# Substitutions in a minibinder against a GNAT superfamily N-acetyltransferase

Target, a GNAT superfamily N-acetyltransferase: MSPSSVVELTAFLREADLTLSALDDPTVRLWVVRGGVDDVVGSAGTGTGTGTGSGSDSDSGSGSAIVGSTGYELSADRRHALVRSVAVHPAARRGGLGRQLALAALDAAAVEGATDAWLFSRRSGPFWQSLGFQPAERGALAAALPDAHQVRLFRESGQLAREVAWHRPLPTPRT

Starting binder: NSMTREEMELALLRAMRALRRALRDGTPEERRAARARYRELSRRLAPYVTIEPMNGFDPEQYQ

Predicted starting complex, target first:
């Protein structure tokens, strides 16, 4: 992973109003989907330099822009996964990509041996419930993942008291 | 050009997920088939769409 990719992902997640801590730390498992943001809003991949809006003059951006991300952290015993950094570029939001990104993180965590998935979300409860998550106690999440970067950040900042926690068992059903 | 960029993104993610699920609880034959399908699709779609690990674990590399 290159330093420029970390800067790019940081900007992407900042626009999504998501946690930015420790994005370059290998304990935070992260994937990105790259595609053409201009193609998502109707610009061609080989673009001729004519555009719509401020980004349309970028012929070099096709096939290389971040359109989605997903990730998780693991507890020390690897039995608990804290899902984080799930985001879709606003121009690519159609409901399908976000769901597939979230499920991809859950599948990967289960391959690593996780039996429980957790997350914080104040604004996306119905989305996570559609994926089998249920409300959980913030204290139970923090106890399951005391060393997770996001938990430590939220504790230190006082944000933990205002967060909403969610939980589901792993693995997900095959269908 | 039978697929939009969005359709390519979803297809590639679904293939990757199928591989991860096969690694989790598939037979050796299912794992082999899922890996072959993911690799073929990834190769064909690479000019348009990629999935890139930024950090940490890539489960297809463990097998």
């Amino acid at each position: 992973m290159s330093p420029s990719s970390v800067v790019e992902l940081t900007a992407f997640l900042r626009e999504a109003d998501l946690t930015l801590s420790a994005l370059d730390d290998p304990t935070v498992r992260l994937w990105v989907v790259r595609g053409g943001v201009d193609d998502v809003v109707g610009s061609a991949g080989t673009g001729t330099g004519t555009g719509t809006g401020s980004g349309s003059d970028s012929d070099s951006g096709s096939g290389s822009a971040i359109v989605g991300s997903t990730g998780y952290e693991l507890s020390a015993d690897r039995r608990h996964a804290l899902v984080r950094s799930v985001a879709v570029h606003p121009a690519a939001r159609r409901g399908g990509l976000g769901r597939q990104l979230a499920l991809a993180a859950l599948d990967a965590a289960a391959v690593e041996g996780a039996t429980d998935a957790w997350l914080f979300s104040r604004r996306s409860g119905p989305f996570w419930q559609s994926l089998g998550f249920q409300p959980a106690e913030r204290g139970a999440l923090a106890a399951a993942l005391p060393d997770a970067h996001q938990v430590r950040l939220f504790r230190e900042s006082g944000q933990l008291a205002r967060e909403v926690a969610w939980h589901r068992p792993l693995p997900t059903p095959r269908t | 050009n039978s697929m939009t960029r969005e359709e390519m993104e979803l297809a590639l993610l679904r293939a990757m997920r199928a591989l991860r699920r096969a690694l989790r609880d598939g037979t050796p034959e299912e794992r082999r088939a899922a890996r072959a399908r993911y690799r073929e699709l990834s190769r064909r779609l690479a000019p348009y769409v990629t999935i890139e690990p930024m950090n940490g674990f890539d489960p297809e590399q463990y097998q």

All structures and binding outcomes here are computed predictions, not measurements.

## R17M/P53W

Binder R17, in the first helix, hydrogen-bonds to target Q100 and pairs with D107, while P53, in the binder's strand, grazes target L30 and W31. What does R17M/P53W do?

It gives a poorer predicted binder. M17 still rests against target L103 and A104 but loses both polar links, and W53 meets W31. Either substitution could be responsible.

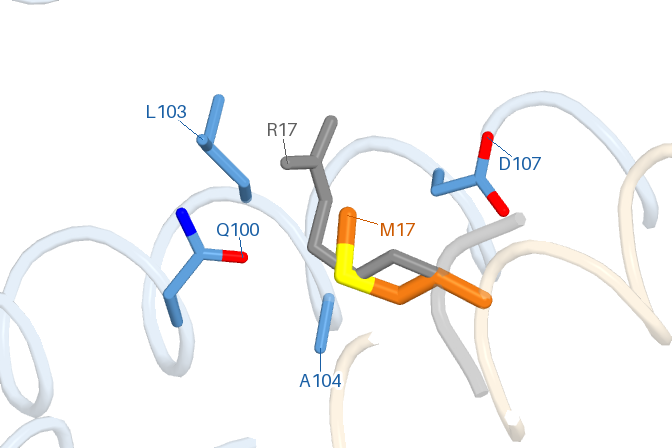
R17M beside target Q100 and D107, with the old side chain gray, the new one orange and target residues blue. These views use one predicted model apiece and draw its polar contacts as dashes; the text goes by what most predictions agree on, which may be fewer bonds.

## E6N/R24E

In the same helix, E6 skims target R94, and R24 forms a salt bridge with target D107. How does E6N/R24E fare?

This is a better predicted binder and becomes the parent sequence. N6 hydrogen-bonds to the backbone of target G95, while E24 loses the bridge. Removing the acid at position 6 may outweigh that loss, though neither substitution is tested alone.

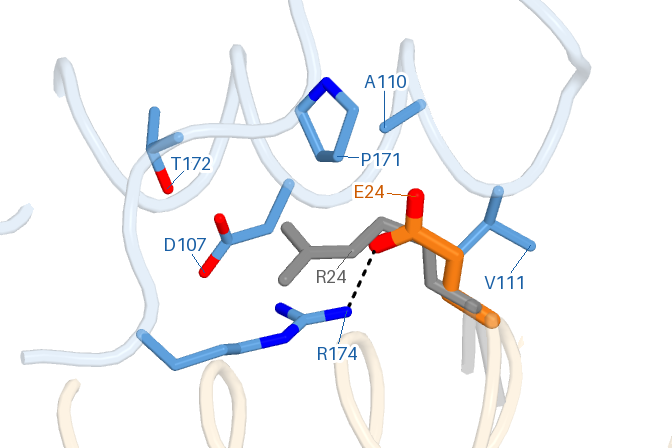
R24E near target D107, A110 and P171.

## E24R/P47H

Binder E24 lies against target A110 and P171, and binder loop residue P47 just reaches target G63. What follows from E24R/P47H?

A better predicted binder results, and both substitutions carry forward. R24 contacts target A110, and H47 only brushes S62 and G63. Arginine plausibly suits the nearby acidic D107, but no new contact explains the gain.

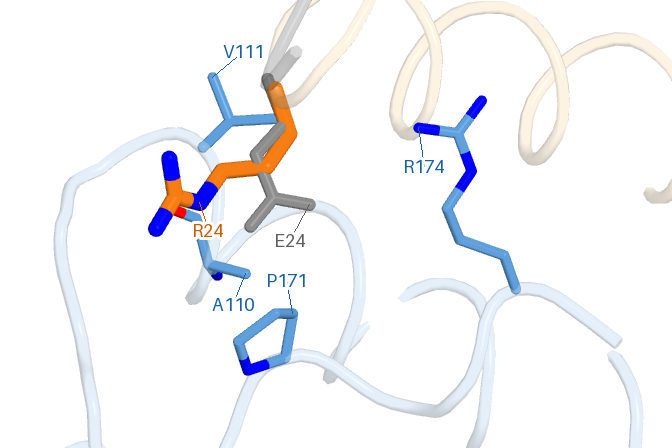
E24R near target A110, V111 and P171.

## R21N

R21, on the binder's first helix, pairs with target D107. What happens with R21N?

The variant is a poorer predicted binder. Short, neutral N21 hardly reaches D107, so the missing charge pair is the likely cause.

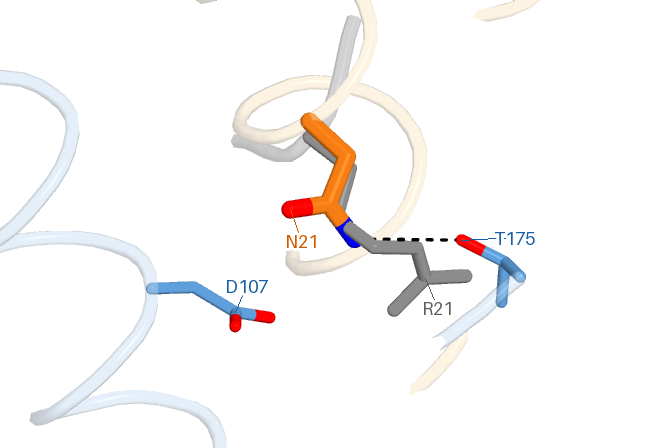
R21N with target D107 and T175.

## M54K/G56W

Binder strand residue M54 nestles among target M1, S5, L9, L30, W31 and V32, and G56, in the following loop, skims target P26 and R29. How does M54K/G56W compare?

It is a far poorer predicted binder, with no reliable placement on the target. A charge in a greasy patch, or bulk replacing flexible glycine, could each be to blame.

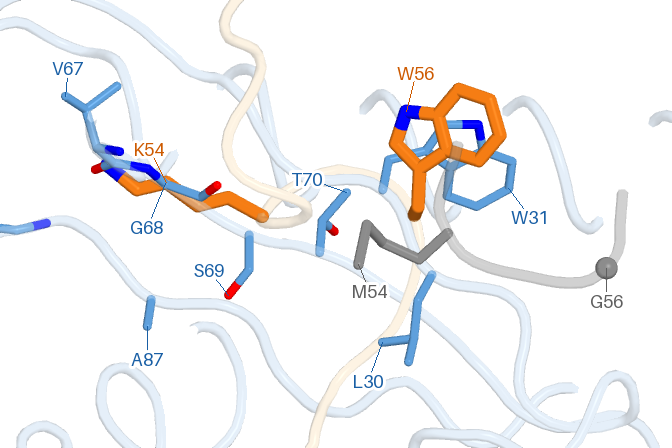
M54K/G56W laid onto the parent's pose, with target L30, W31 and V67.

## P53V

Binder P53 makes only glancing contact with target L30 and W31. What does P53V do by itself?

This step yields a far poorer predicted binder, whose bound position is uncertain. The sparse contacts do not explain it; proline's ring may hold the strand in a useful shape.

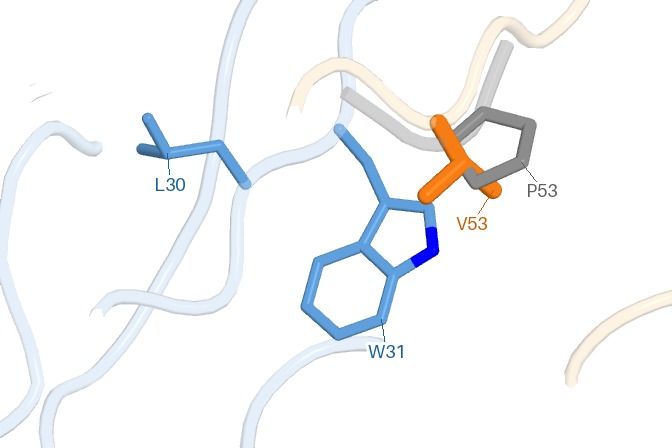
P53V beside target L30 and W31.

## N55Q/G56W

Binder loop residue N55 hydrogen-bonds to the target backbone at L23, D25, V28 and L30, while its neighbor G56 touches little. What comes of N55Q/G56W?

The result is a far poorer predicted binder that cannot be placed with confidence. Longer glutamine may misalign the hydrogen bonds, but G56W, shared with an earlier loss, is also suspect.

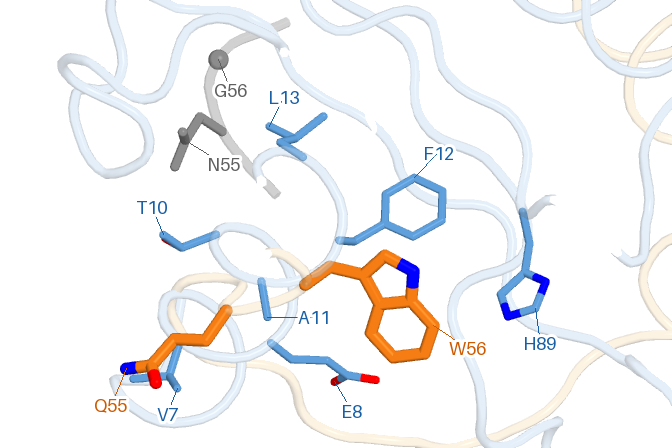
N55Q/G56W laid onto the parent's pose, with target E8, A11 and F12.

## R20L

Binder helix residue R20 lies against target W31, D107 and A108 and hydrogen-bonds to the backbone of A104. What is the effect of R20L?

It makes a better predicted binder, now the parent sequence. L20 contacts target D107, A108 and V111, and binder G56 and F57 gain backbone bonds to target L30 and W31. Compact leucine probably fits this largely nonpolar spot and lets the loop settle.

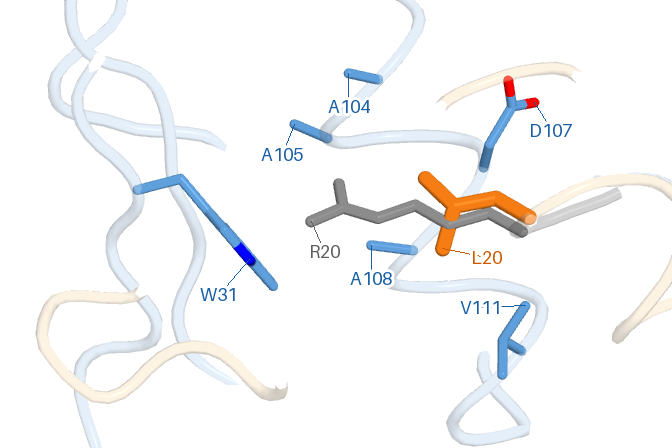
R20L among target W31, D107, A108 and V111.

## E9V

E9, in the binder's first helix, leans on target L97. Does E9V change anything?

Predicted binding is about the same, so the parent sequence stays. V9 also contacts L97, suggesting that the charge matters little.

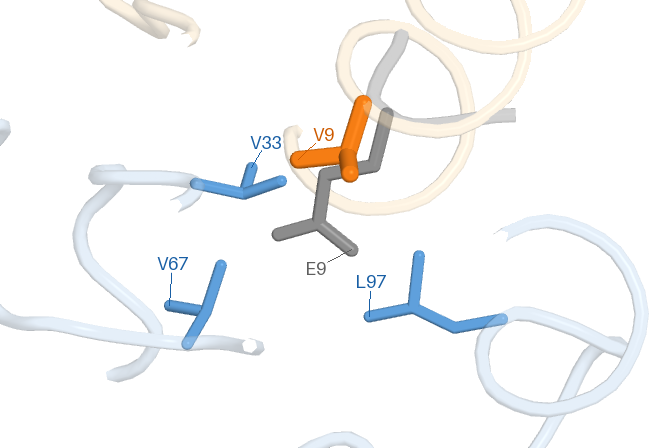
E9V with target V33, V67 and L97.

## N6H/M54L

Binder N6 bonds to target G95, and M54 sits against target M1, S5, L30 and V32. Where does N6H/M54L land?

It is a comparable predicted binder and is not kept. H6 preserves the hydrogen bond, and L54 retains those neighbors except S5, so each seems to fill the old role.

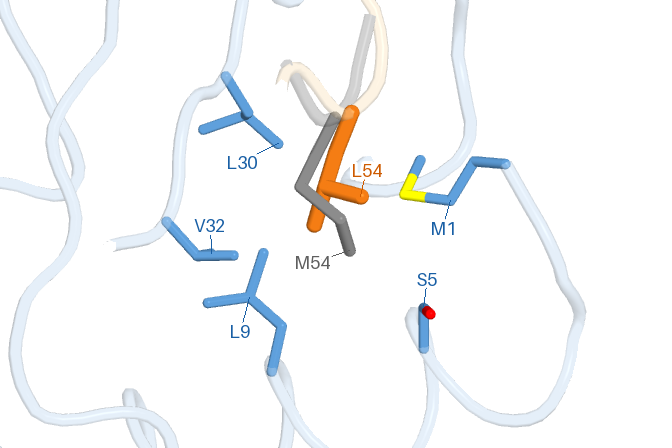
M54L among target M1, S5, L30 and V32.

## E9A/M54R

With binder E9 on target L97 and binder M54 in its nonpolar patch, how does E9A/M54R perform?

The pair gives a poorer predicted binder. A9 scarcely reaches L97, and R54 loses target S5 and V32. Charge at position 54 is a plausible cause, as with lysine, but is not isolated.

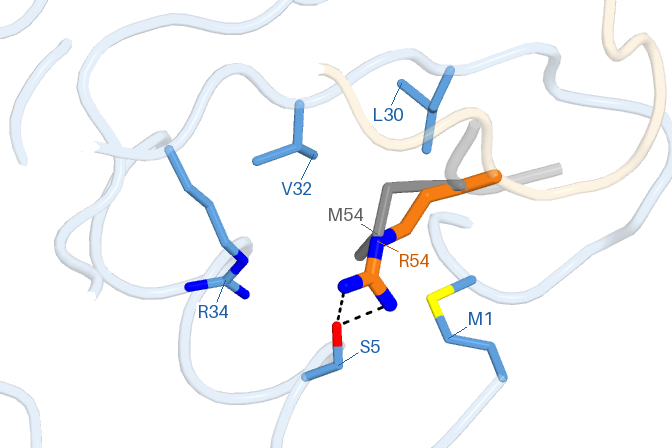
M54R near target M1, L30 and V32.

## E52D

Binder strand residue E52 shares a backbone hydrogen bond with target V32 and a salt bridge with R34. What about E52D?

Predicted binding is essentially unchanged, and E52 stays. Aspartate keeps both interactions, so a shorter acid apparently suffices.

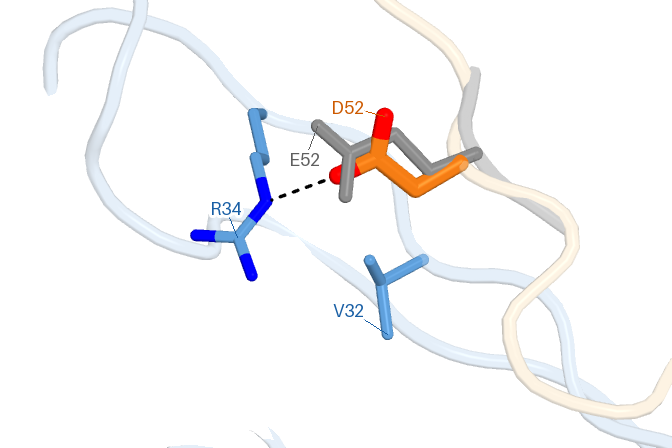
E52D with target V32 and R34.

## L10W/P53I

Binder helix residue L10 rests on target G96 and L97, and P53 grazes target L30 and W31. What does L10W/P53I bring?

A far poorer predicted binder emerges. W10 shifts to target Q100, I53 meets W31, and binder N6 loses target G95. Given P53V, replacing proline may be enough, although tryptophan's bulk could contribute.

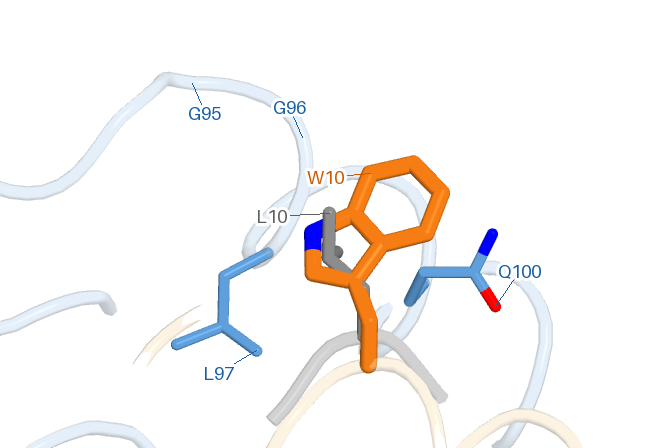
L10W near target G96, L97 and Q100.

## E9W/P53G

Binder E9 contacts only target L97, and P53 sits lightly by target L30 and W31. How does E9W/P53G turn out?

It is a poorer predicted binder. W9 reaches further, including target V33, V40 and V67, but binder G56 and F57 lose their backbone bonds to the target. Glycine may loosen the strand and loop, masking any benefit from tryptophan.

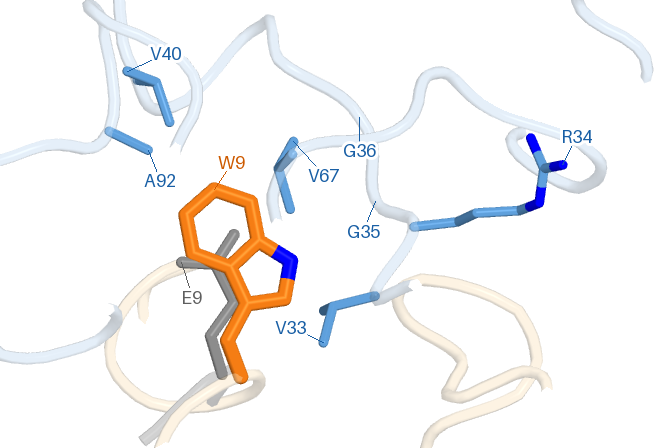
E9W among target V33, V40, V67 and A92.

## N6S

Binder N6 hydrogen-bonds to the backbone of target G95. Does N6S matter?

This step gives a similar predicted binder, and N6 remains. Serine barely reaches G95, so the bond looks dispensable. Any earlier gain here may have come from removing glutamate.

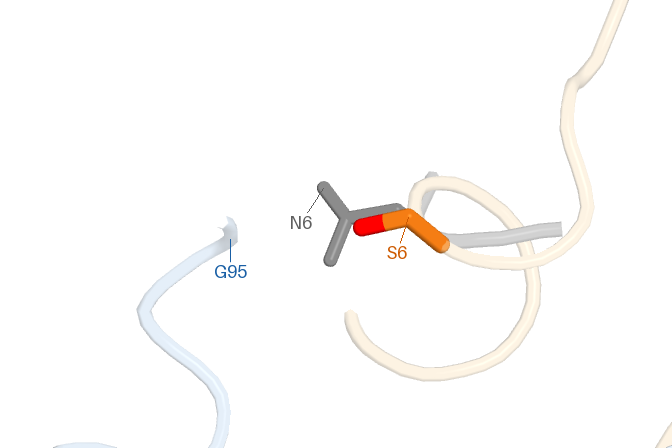
N6S beside target G95.

## L13F/Y48A

Binder helix residue L13 sits among target V33, L97, Q100 and L101, while binder loop residue Y48 skims target R34 to G36. What results from L13F/Y48A?

The variant is a poorer predicted binder. F13 adds target A104, but binder L10 loses L97 and binder G56 its bond to L30. The ring may nudge the binder aside, though Y48A could also contribute.

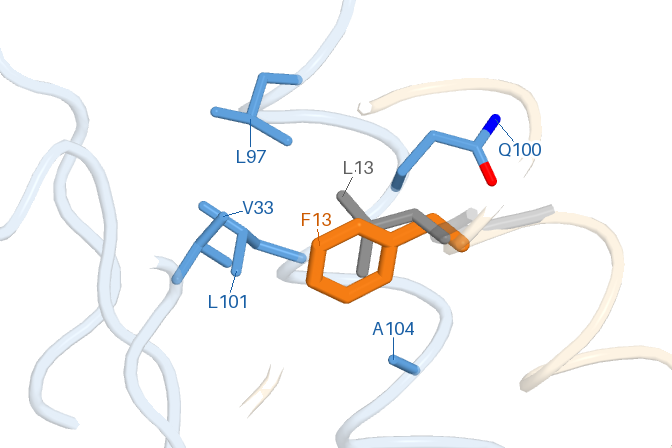
L13F among target V33, L97, L101 and A104.

## V49L/Y62F

In the binder's loops, V49 brushes target V33 to G35, and Y62 lies against target V111. How does V49L/Y62F do?

Predicted binding stays about level, and neither substitution is kept. L49 remains peripheral and F62 still meets V111, suggesting that the hydroxyl is unnecessary.

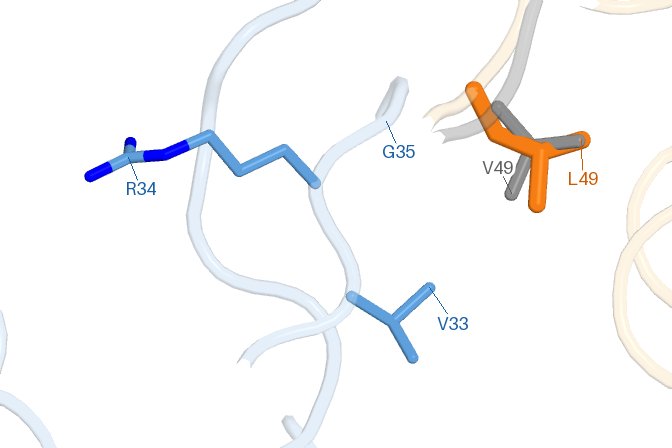
V49L near target V33, R34 and G35.

## The resulting design

The best design carries E6N/R20L/P47H and is a far better predicted binder than the start, with a confidently modelled interface.

Its sequence: NSMTRNEMELALLRAMRALLRALRDGTPEERRAARARYRELSRRLAHYVTIEPMNGFDPEQYQ

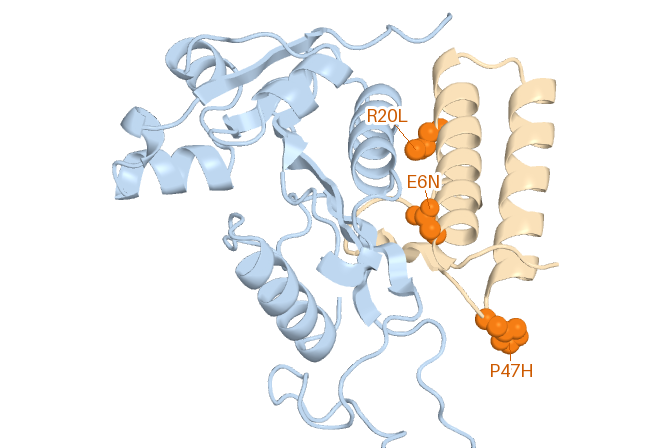
The whole complex, with the target pale blue, the binder pale orange and side chains differing from the start as orange spheres.

## What does this target want from a binder?

The predictions favor a helix with aliphatic side chains at binder positions 10 and 13, around target L97, and leucine rather than arginine at 20, against target A108 and V111. Arginines at 17, 21 and 24 surround target D107, with the clearest evidence for R21. Position 6 accepts several neutral polar residues, and 9 accepts valine.

They also favor a binder strand paired with the target backbone from L30 to R34, carrying an acid at 52, proline at 53 and methionine or leucine at 54. The following loop is best left with N55, G56 and aromatic F57.

The predictions disfavor replacing binder P53 or losing the R21 salt bridge. Charge at 54 and large rings at 10, 13 or 56 also look risky, although that evidence comes only from paired substitutions.